Reading the interface of a minibinder, one mutation at a time

The target is a gamma-glutamylcyclotransferase AIG2-like domain-containing protein from Gammaproteobacteria.

Target sequence: MNKPEYLYHGTRKKLELLNPTQGVGYGVADNERGVYAVSDRELAIPFAISYRPLGDGAIFSVETSKRPPQIVLKDTDVDWNQVGYVYKVSSETFEQIDSEQWLSRVPVKPLEAEEIKPESYRGWIVYKSEI

Starting binder sequence: SEAEAYYDSLSPKERAEIFKRAMKSILENGPPEVREAFSRYLEQQKGTFSHSASPAFTIPMLERLIELAKKYAPEDLKLMLVYRIEINLEQAKQ

Folding the sequences together gives this model.
Amino acid sequence: MNKPEYLYHGTRKKLELLNPTQGVGYGVADNERGVYAVSDRELAIPFAISYRPLGDGAIFSVETSKRPPQIVLKDTDVDWNQVGYVYKVSSETFEQIDSEQWLSRVPVKPLEAEEIKPESYRGWIVYKSEI
Amino acid sequence: SEAEAYYDSLSPKERAEIFKRAMKSILENGPPEVREAFSRYLEQQKGTFSHSASPAFTIPMLERLIELAKKYAPEDLKLMLVYRIEINLEQAKQ
Repeated sequence: MNKPEYLYHGTRKKLELLNPTQGVGYGVADNERGVYAVSDRELAIPFAISYRPLGDGAIFSVETSKRPPQIVLKDTDVDWNQVGYVYKVSSETFEQIDSEQWLSRVPVKPLEAEEIKPESYRGWIVYKSEI
Repeated sequence: SEAEAYYDSLSPKERAEIFKRAMKSILENGPPEVREAFSRYLEQQKGTFSHSASPAFTIPMLERLIELAKKYAPEDLKLMLVYRIEINLEQAKQ
């Protein structure tokens, strides 16, 4: 597979520079230190949505097998007034680390920033009811 | 810090392995309420797109998980598990 020219990084923070951070997760790829990005802009968007868990059974998860991605919530509020950002970046310093994710081990300056308004993505959200 | 320096000296594979070993020990040997709390934490870590933002836990619950890890994690894995949960806590505070 050819390396895409551009990648996308979603975040809730307004940033001038994307600095490496320590990933924490279950899989080996999820424990890398770097800037994480994806080749599909739509997969970056859920990471730009701010949310507030309401209790210890809260869920905020992203079903990445669907297009558009499905955001699944339980006992969790979306912060509807909090904008997030999807940053378009050059892929130059990135290497692919799994089927969806790319990693840069050095800081990356964004080429473009897209403001993400959660209201525009209400249709991606599915609320799980309690049992 | 000492925990950060040690954690940074590990490979991603070693970090994942330490987490899995710590979870296994707590889930097999902890009191029921501790097992339940860490089972929920583990399940949120196993999400499909698992490098995503911190687990959907409240700040008080993450602080409680840290205290429980200090008490119930195996001594040789305790420092790493606590530091890992502290990363989630810092993410939640942002």

All structures and effects on binding described here are computational predictions, not measurements.

Round 1 takes the starting binder as the reference. With S50G, predicted binding improves greatly. The binder's S50 lies in a loop, where it rests against target D30 and hydrogen bonds to it. Glycine bonds through its backbone to both D30 and Q101 of the target, and binder P55 now settles against target Y51 and F60. Having no side chain, glycine probably lets the loop bend or approach in a way serine cannot. This variant becomes the reference.

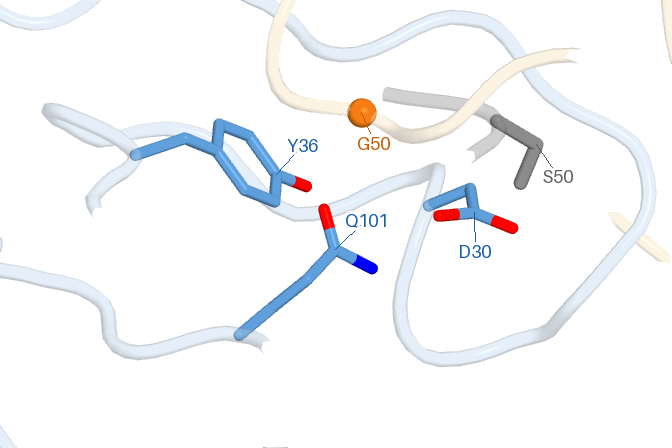
S50G near target D30, Y36 and Q101, with the old binder laid onto the new pose; the old residue is gray, the new one orange and the target's residues blue. These views use one predicted model apiece and draw its polar contacts as dashes; some don't hold up in repeat predictions, and the text doesn't count them.

In round 2, where M61L is made, the binder's predicted affinity slips. M61, in binder helix 4, only grazes target D56, whereas the branched leucine sits against it. Binder Q44 also gains a hydrogen bond to the backbone of target A58. These added contacts do not explain the decline, and methionine stays.

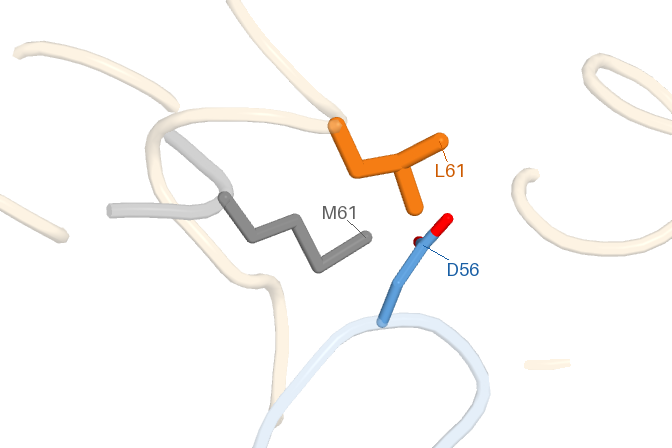
M61L beside target D56.

In round 3, the P55G variant is predicted to bind less tightly than the reference. The proline ring in the binder's loop lies against target Y51 and F60, while glycine offers only a backbone hydrogen bond to that tyrosine. Binder G50 also loses its bond to target Q101. Proline restrains a backbone and glycine frees it, so the loop may become too loose here. P55 is retained.

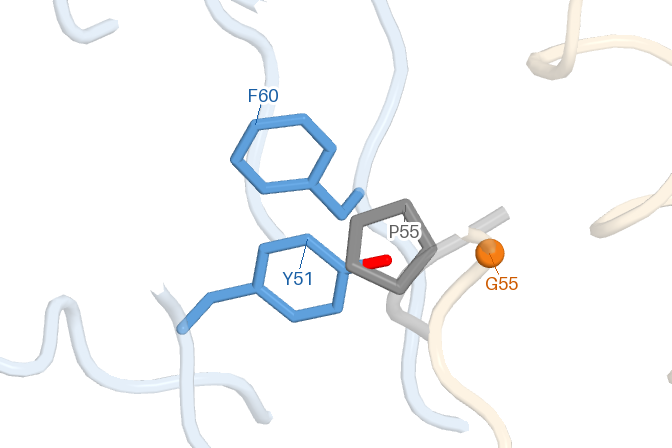
P55G with target Y51 and F60.

Round 4 builds P12A from the reference, and it is modelled as the stronger binder. Proline at this position in binder helix 2 touches target N31 and E32. Alanine keeps both contacts and adds target V28. A small nonpolar side chain that favors helices seems well suited to a close approach to this valine. P12A joins S50G in the reference.

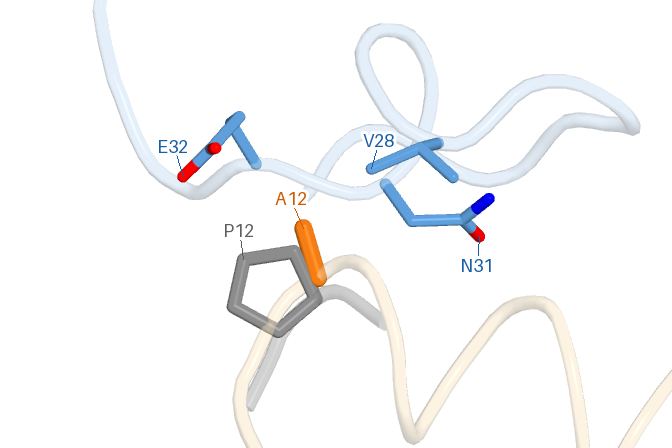
P12A with target V28, N31 and E32.

If G47H is introduced, as in round 5, binding is expected to improve. G47 in binder helix 3 scarcely reaches the target strand carrying F60, S61 and V62. Histidine extends a polar ring against S61, plausibly filling space that glycine leaves empty. Binder K13 and T48 also pick up contacts with target V28 and G25, respectively. G47H is carried forward.

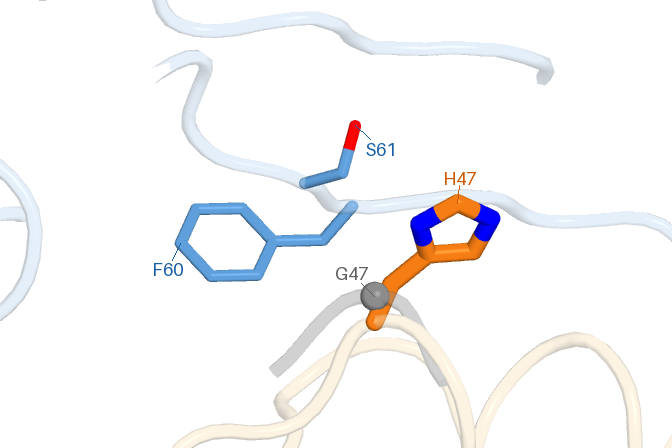
G47H beside target F60 and S61.

With T58V in round 6, predicted binding weakens sharply. The binder's loop residue T58 nestles against target P53 and G55 and hydrogen bonds to target D56. Valine is about the same size but has a methyl in place of the hydroxyl, which suggests that the polar group matters. The variant cannot be placed reliably on the target, so its contacts are unknown. Threonine stays.

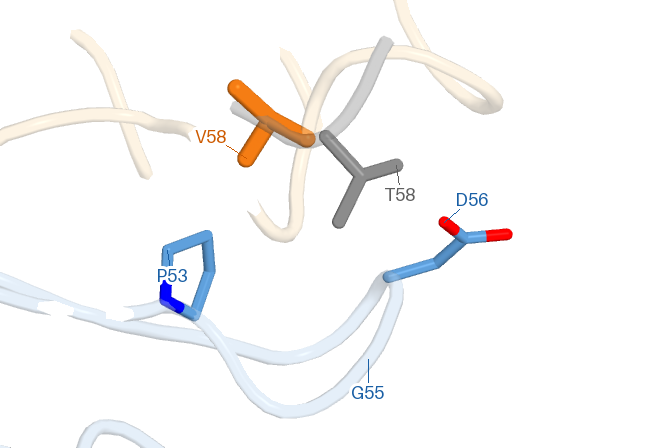
T58V, laid onto the earlier design's pose, with target P53, G55 and D56.

Where F19E is made in round 7, computed affinity falls steeply. F19 in binder helix 2 leans on the ring of target Y26. Glutamate finds no lasting partner, and neighboring binder K20 loses its own contact with Y26. The likely lesson is that a charged carboxylate is a poor substitute for a nonpolar surface beside this aromatic ring. The mutation is dropped.

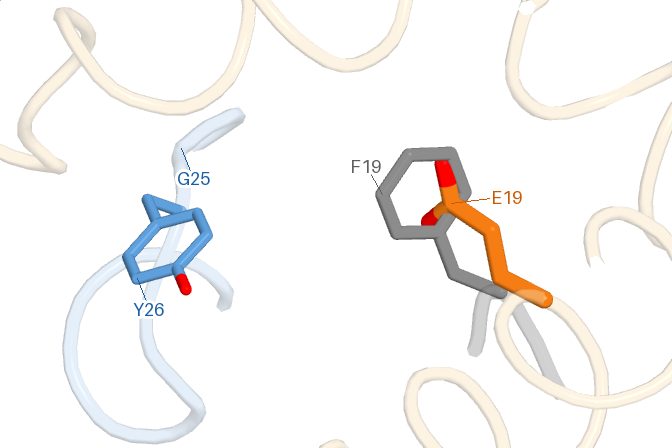
F19E with target G25 and Y26.

In round 8, the F57K variant is predicted to bind far less tightly than the reference. F57, in the binder's loop, merely brushes target P53, and the lysine variant yields no trustworthy arrangement of the complex. So light a contact does not account for the loss. The phenylalanine may instead support the shape of the binder's own loop, which a flexible, charged lysine would do poorly. F57 remains.

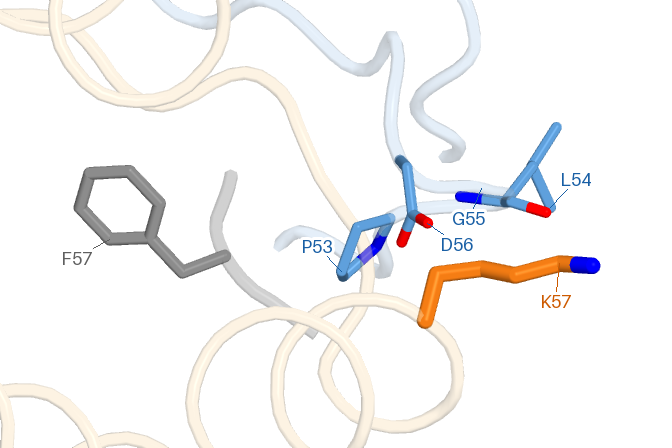
F57K, laid onto the earlier design's pose, with target P53, L54, G55 and D56.

Round 9 makes A12Y, which is modelled as much the weaker binder. Tyrosine still touches target V28 and E32 but trades N31 for A29. Farther along helix 2, binder R15 loses its packing against target Q22, and binder F19 and K20 both leave target Y26. The bulky ring probably shifts the helix out of its close fit. Alanine is kept.

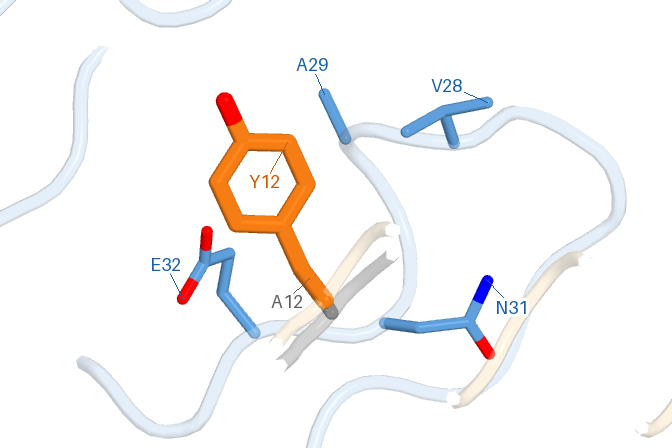
A12Y among target V28, A29, N31 and E32.

Following H51Y in round 10, the target is expected to be bound less well than by the reference. The binder's loop residue H51 is surrounded by target H9, Y36, A37, V38 and F47. It hydrogen bonds to the backbone of target G10, and its own backbone bonds to target Q101. Tyrosine retains only the contacts with H9, Y36 and F47, suggesting that the larger ring fits this pocket less comfortably. Histidine stays.

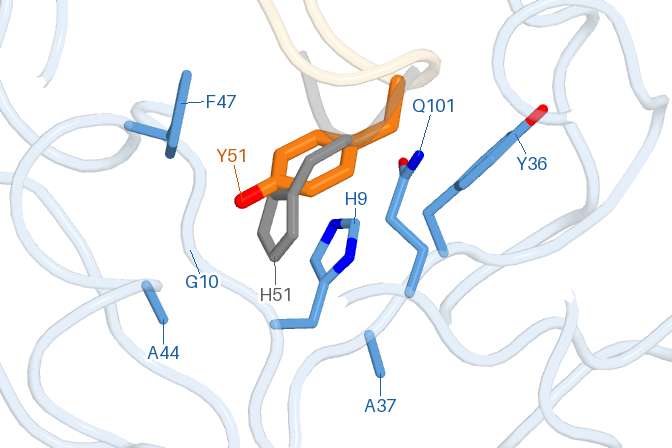
Binder mutation H51Y with target H9, G10, Y36, A37, A44, F47 and Q101.

With R15L in round 11, predicted binding holds steady. R15 in binder helix 2 touches target Q22 and N31, hydrogen bonding to the first and to the backbone of the second. Leucine simply rests against N31. The lost bonds apparently bring little net benefit, as often happens when polar groups can bond to water instead. The reference keeps R15.

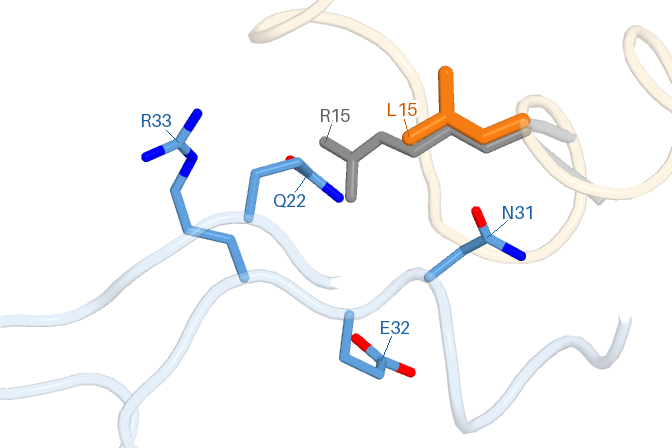
R15L with target Q22, N31, E32 and R33.

Where P55V is made in round 12, computed affinity is preserved. Valine only skims target Y51, P53 and F60, whereas the binder's proline sits firmly against the two aromatic residues. Taken with P55G, this hints that restraining the loop matters more than that packing, since branched valine also limits backbone motion. With no gain, proline stays.

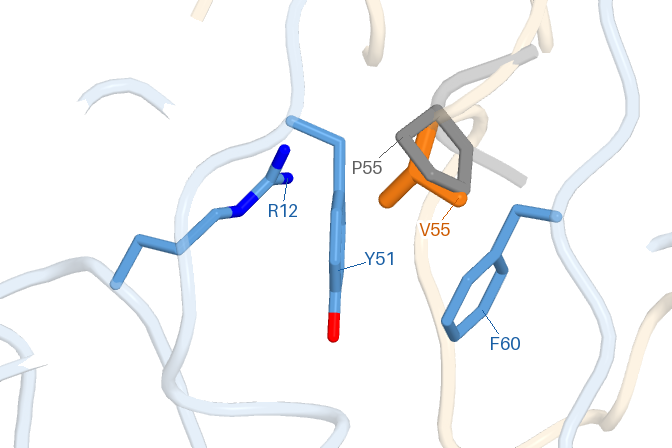
P55V near target R12, Y51 and F60.

In round 13, the A12S variant is predicted to hold the target less tightly than the reference does. Serine hydrogen bonds to the backbone of target V28 and N31 but gives up alanine's packing against V28. Binder A16 also loses V28, and binder F19 loses target Y26. The new bonds seem not to repay the lost nonpolar contact. Of the four residues compared here, small, nonpolar alanine fares best and remains.

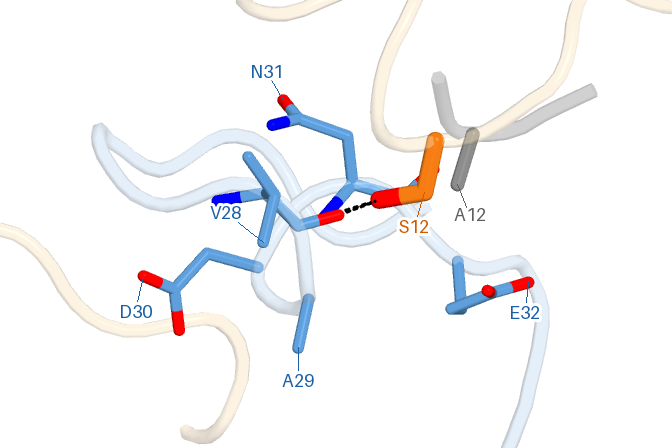
A12S with target V28, A29, D30, N31 and E32.

Round 14 builds F19L, which is modelled as neither stronger nor weaker than the reference. Leucine lies against target Y26 as phenylalanine does, although binder I87 loses touch with target Q22. Set beside F19E, this suggests that the position needs a hydrophobic side chain but not necessarily an aromatic one. F19 is retained.

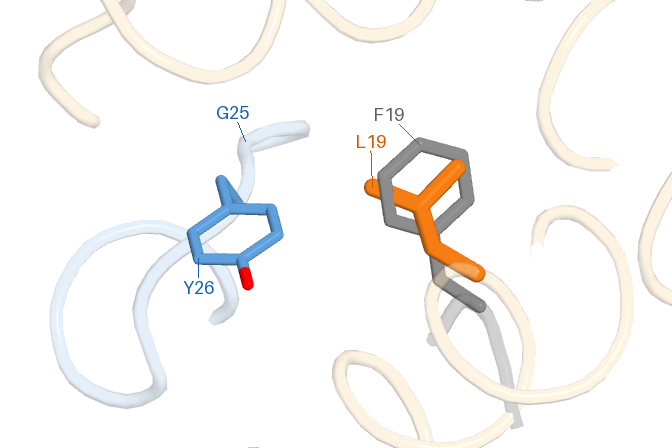
F19L with target G25 and Y26.

Following N88L in round 15, the target is expected to be bound about as well as before. Both asparagine and leucine at this position in binder helix 5 touch target V24, and binder Q45 adds a hydrogen bond to that valine's backbone. A more hydrophobic partner for V24 brings no evident advantage, so the reference is unchanged.

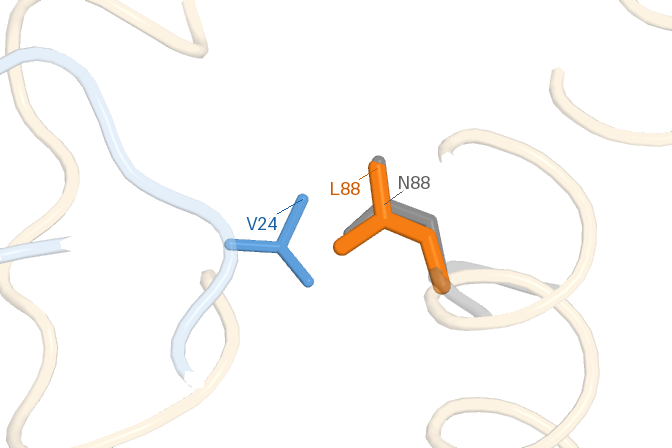
N88L beside target V24.

If R40N is introduced, as in round 16, binding is predicted to improve. R40 in binder helix 3 hardly meets target D56 despite their opposite charges, while the shorter asparagine sits against it. Along the same helix, Q45 gains contact with target V24, and H47 touches target I59 and hydrogen bonds to target S61. Binder T48 and P55 lose contacts, but the helix may be better seated overall. R40N enters the reference.

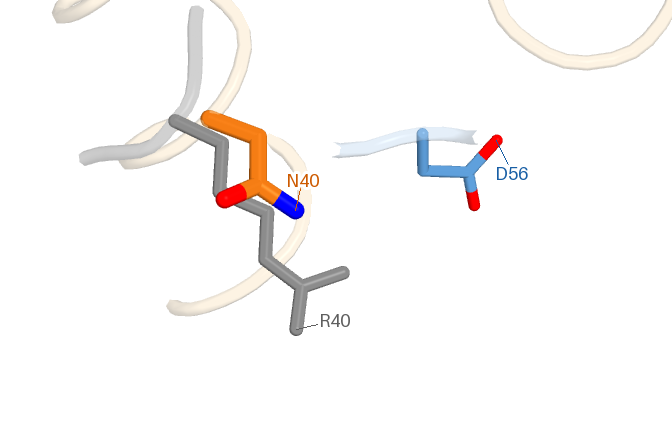
R40N beside target D56.

With binder mutation K13V in round 17, predicted binding stays level. Lysine at this position in helix 2 is only just in reach of target V28, and valine makes fuller nonpolar contact. Binder T48 and P55 regain their contacts, while binder H51 loses target A44. These shifts bring no net gain, and lysine stays.

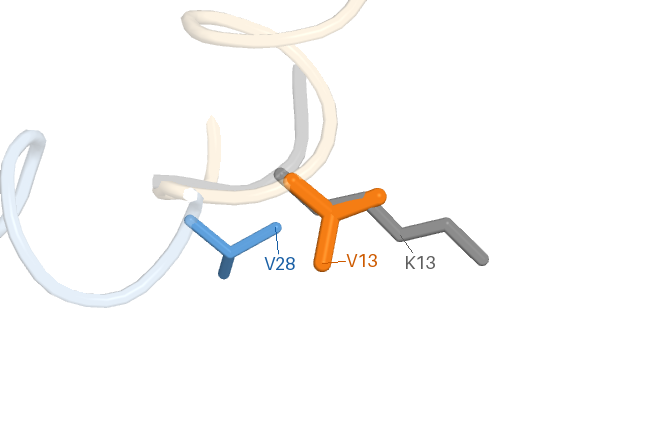
Binder mutation K13V beside target V28.

In round 18, where H51Y is made on the reference that now carries R40N, computed affinity slips again. This time tyrosine keeps the hydrogen bonds to target G10 and Q101 and most of the pocket contacts, gaining packing with G10 and losing it with A44. Binder Q45 loses its bond to the backbone of target G25. Broken hydrogen bonds in the pocket therefore cannot explain both results, and ring size remains a plausible cause. H51 is kept.

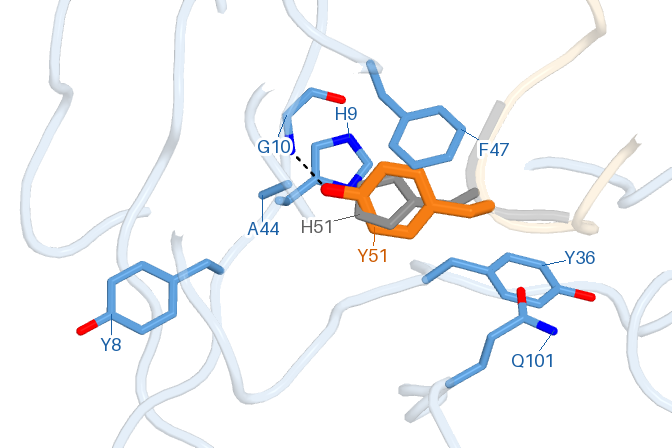
Binder mutation H51Y with target Y8, H9, G10, Y36, A44, F47 and Q101.

In round 19, the F49H variant is predicted to form a weaker complex than the reference. The binder's loop residue F49 spans target F47, V62, T64 and Q101, but histidine reaches only F47. The smaller, more polar ring probably covers this partly hydrophobic patch less well. Phenylalanine stays.

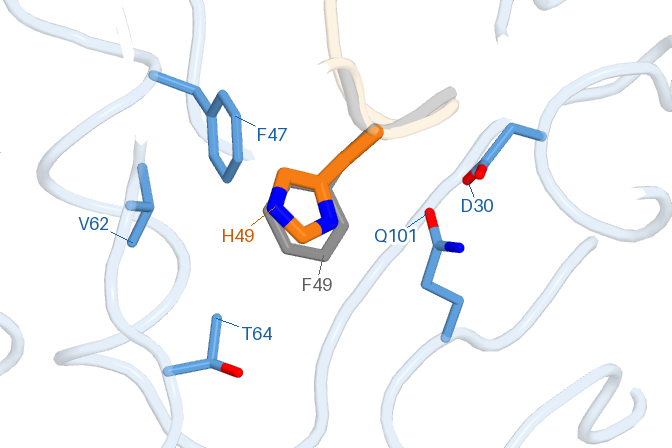
F49H with target D30, F47, V62, T64 and Q101.

The best design of the series carries P12A/R40N/G47H/S50G. It is predicted to bind far better than the starting binder, and its interface is modelled with confidence.

Final binder sequence: SEAEAYYDSLSAKERAEIFKRAMKSILENGPPEVREAFSNYLEQQKHTFGHSASPAFTIPMLERLIELAKKYAPEDLKLMLVYRIEINLEQAKQ

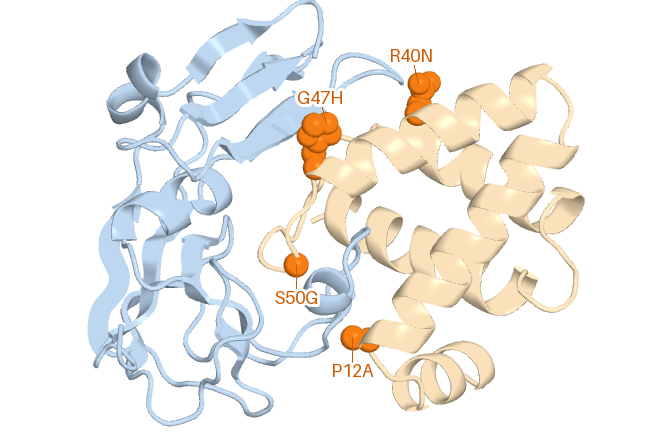
The whole final complex, with the target pale blue, the binder pale orange and the side chains that differ from the start as orange spheres.

Against this target, the predictions favor a binder whose loop after helix 3 fits closely. That means phenylalanine at 49 for the patch around target F47 and V62, glycine at 50 for backbone bonds to target D30 and Q101, and histidine at 51 for the pocket around target Y36. Farther along the loop, they favor a restraining proline or valine at 55, phenylalanine at 57, and threonine at 58 near target P53 and D56.

In the binder's helices, the predictions favor small, nonpolar alanine at 12 beside target V28, and a hydrophobic phenylalanine or leucine at 19 against target Y26. They also favor asparagine at 40 and methionine at 61 near target D56, and histidine at 47 against target I59 and S61. Binder positions 13, 15 and 88 accept the nonpolar replacements tried, without benefit. The changes to avoid are bulk or a hydroxyl at 12, negative charge at 19, a more polar ring at 49, a larger ring at 51, glycine at 55, lysine at 57, loss of the hydroxyl at 58, and leucine at 61.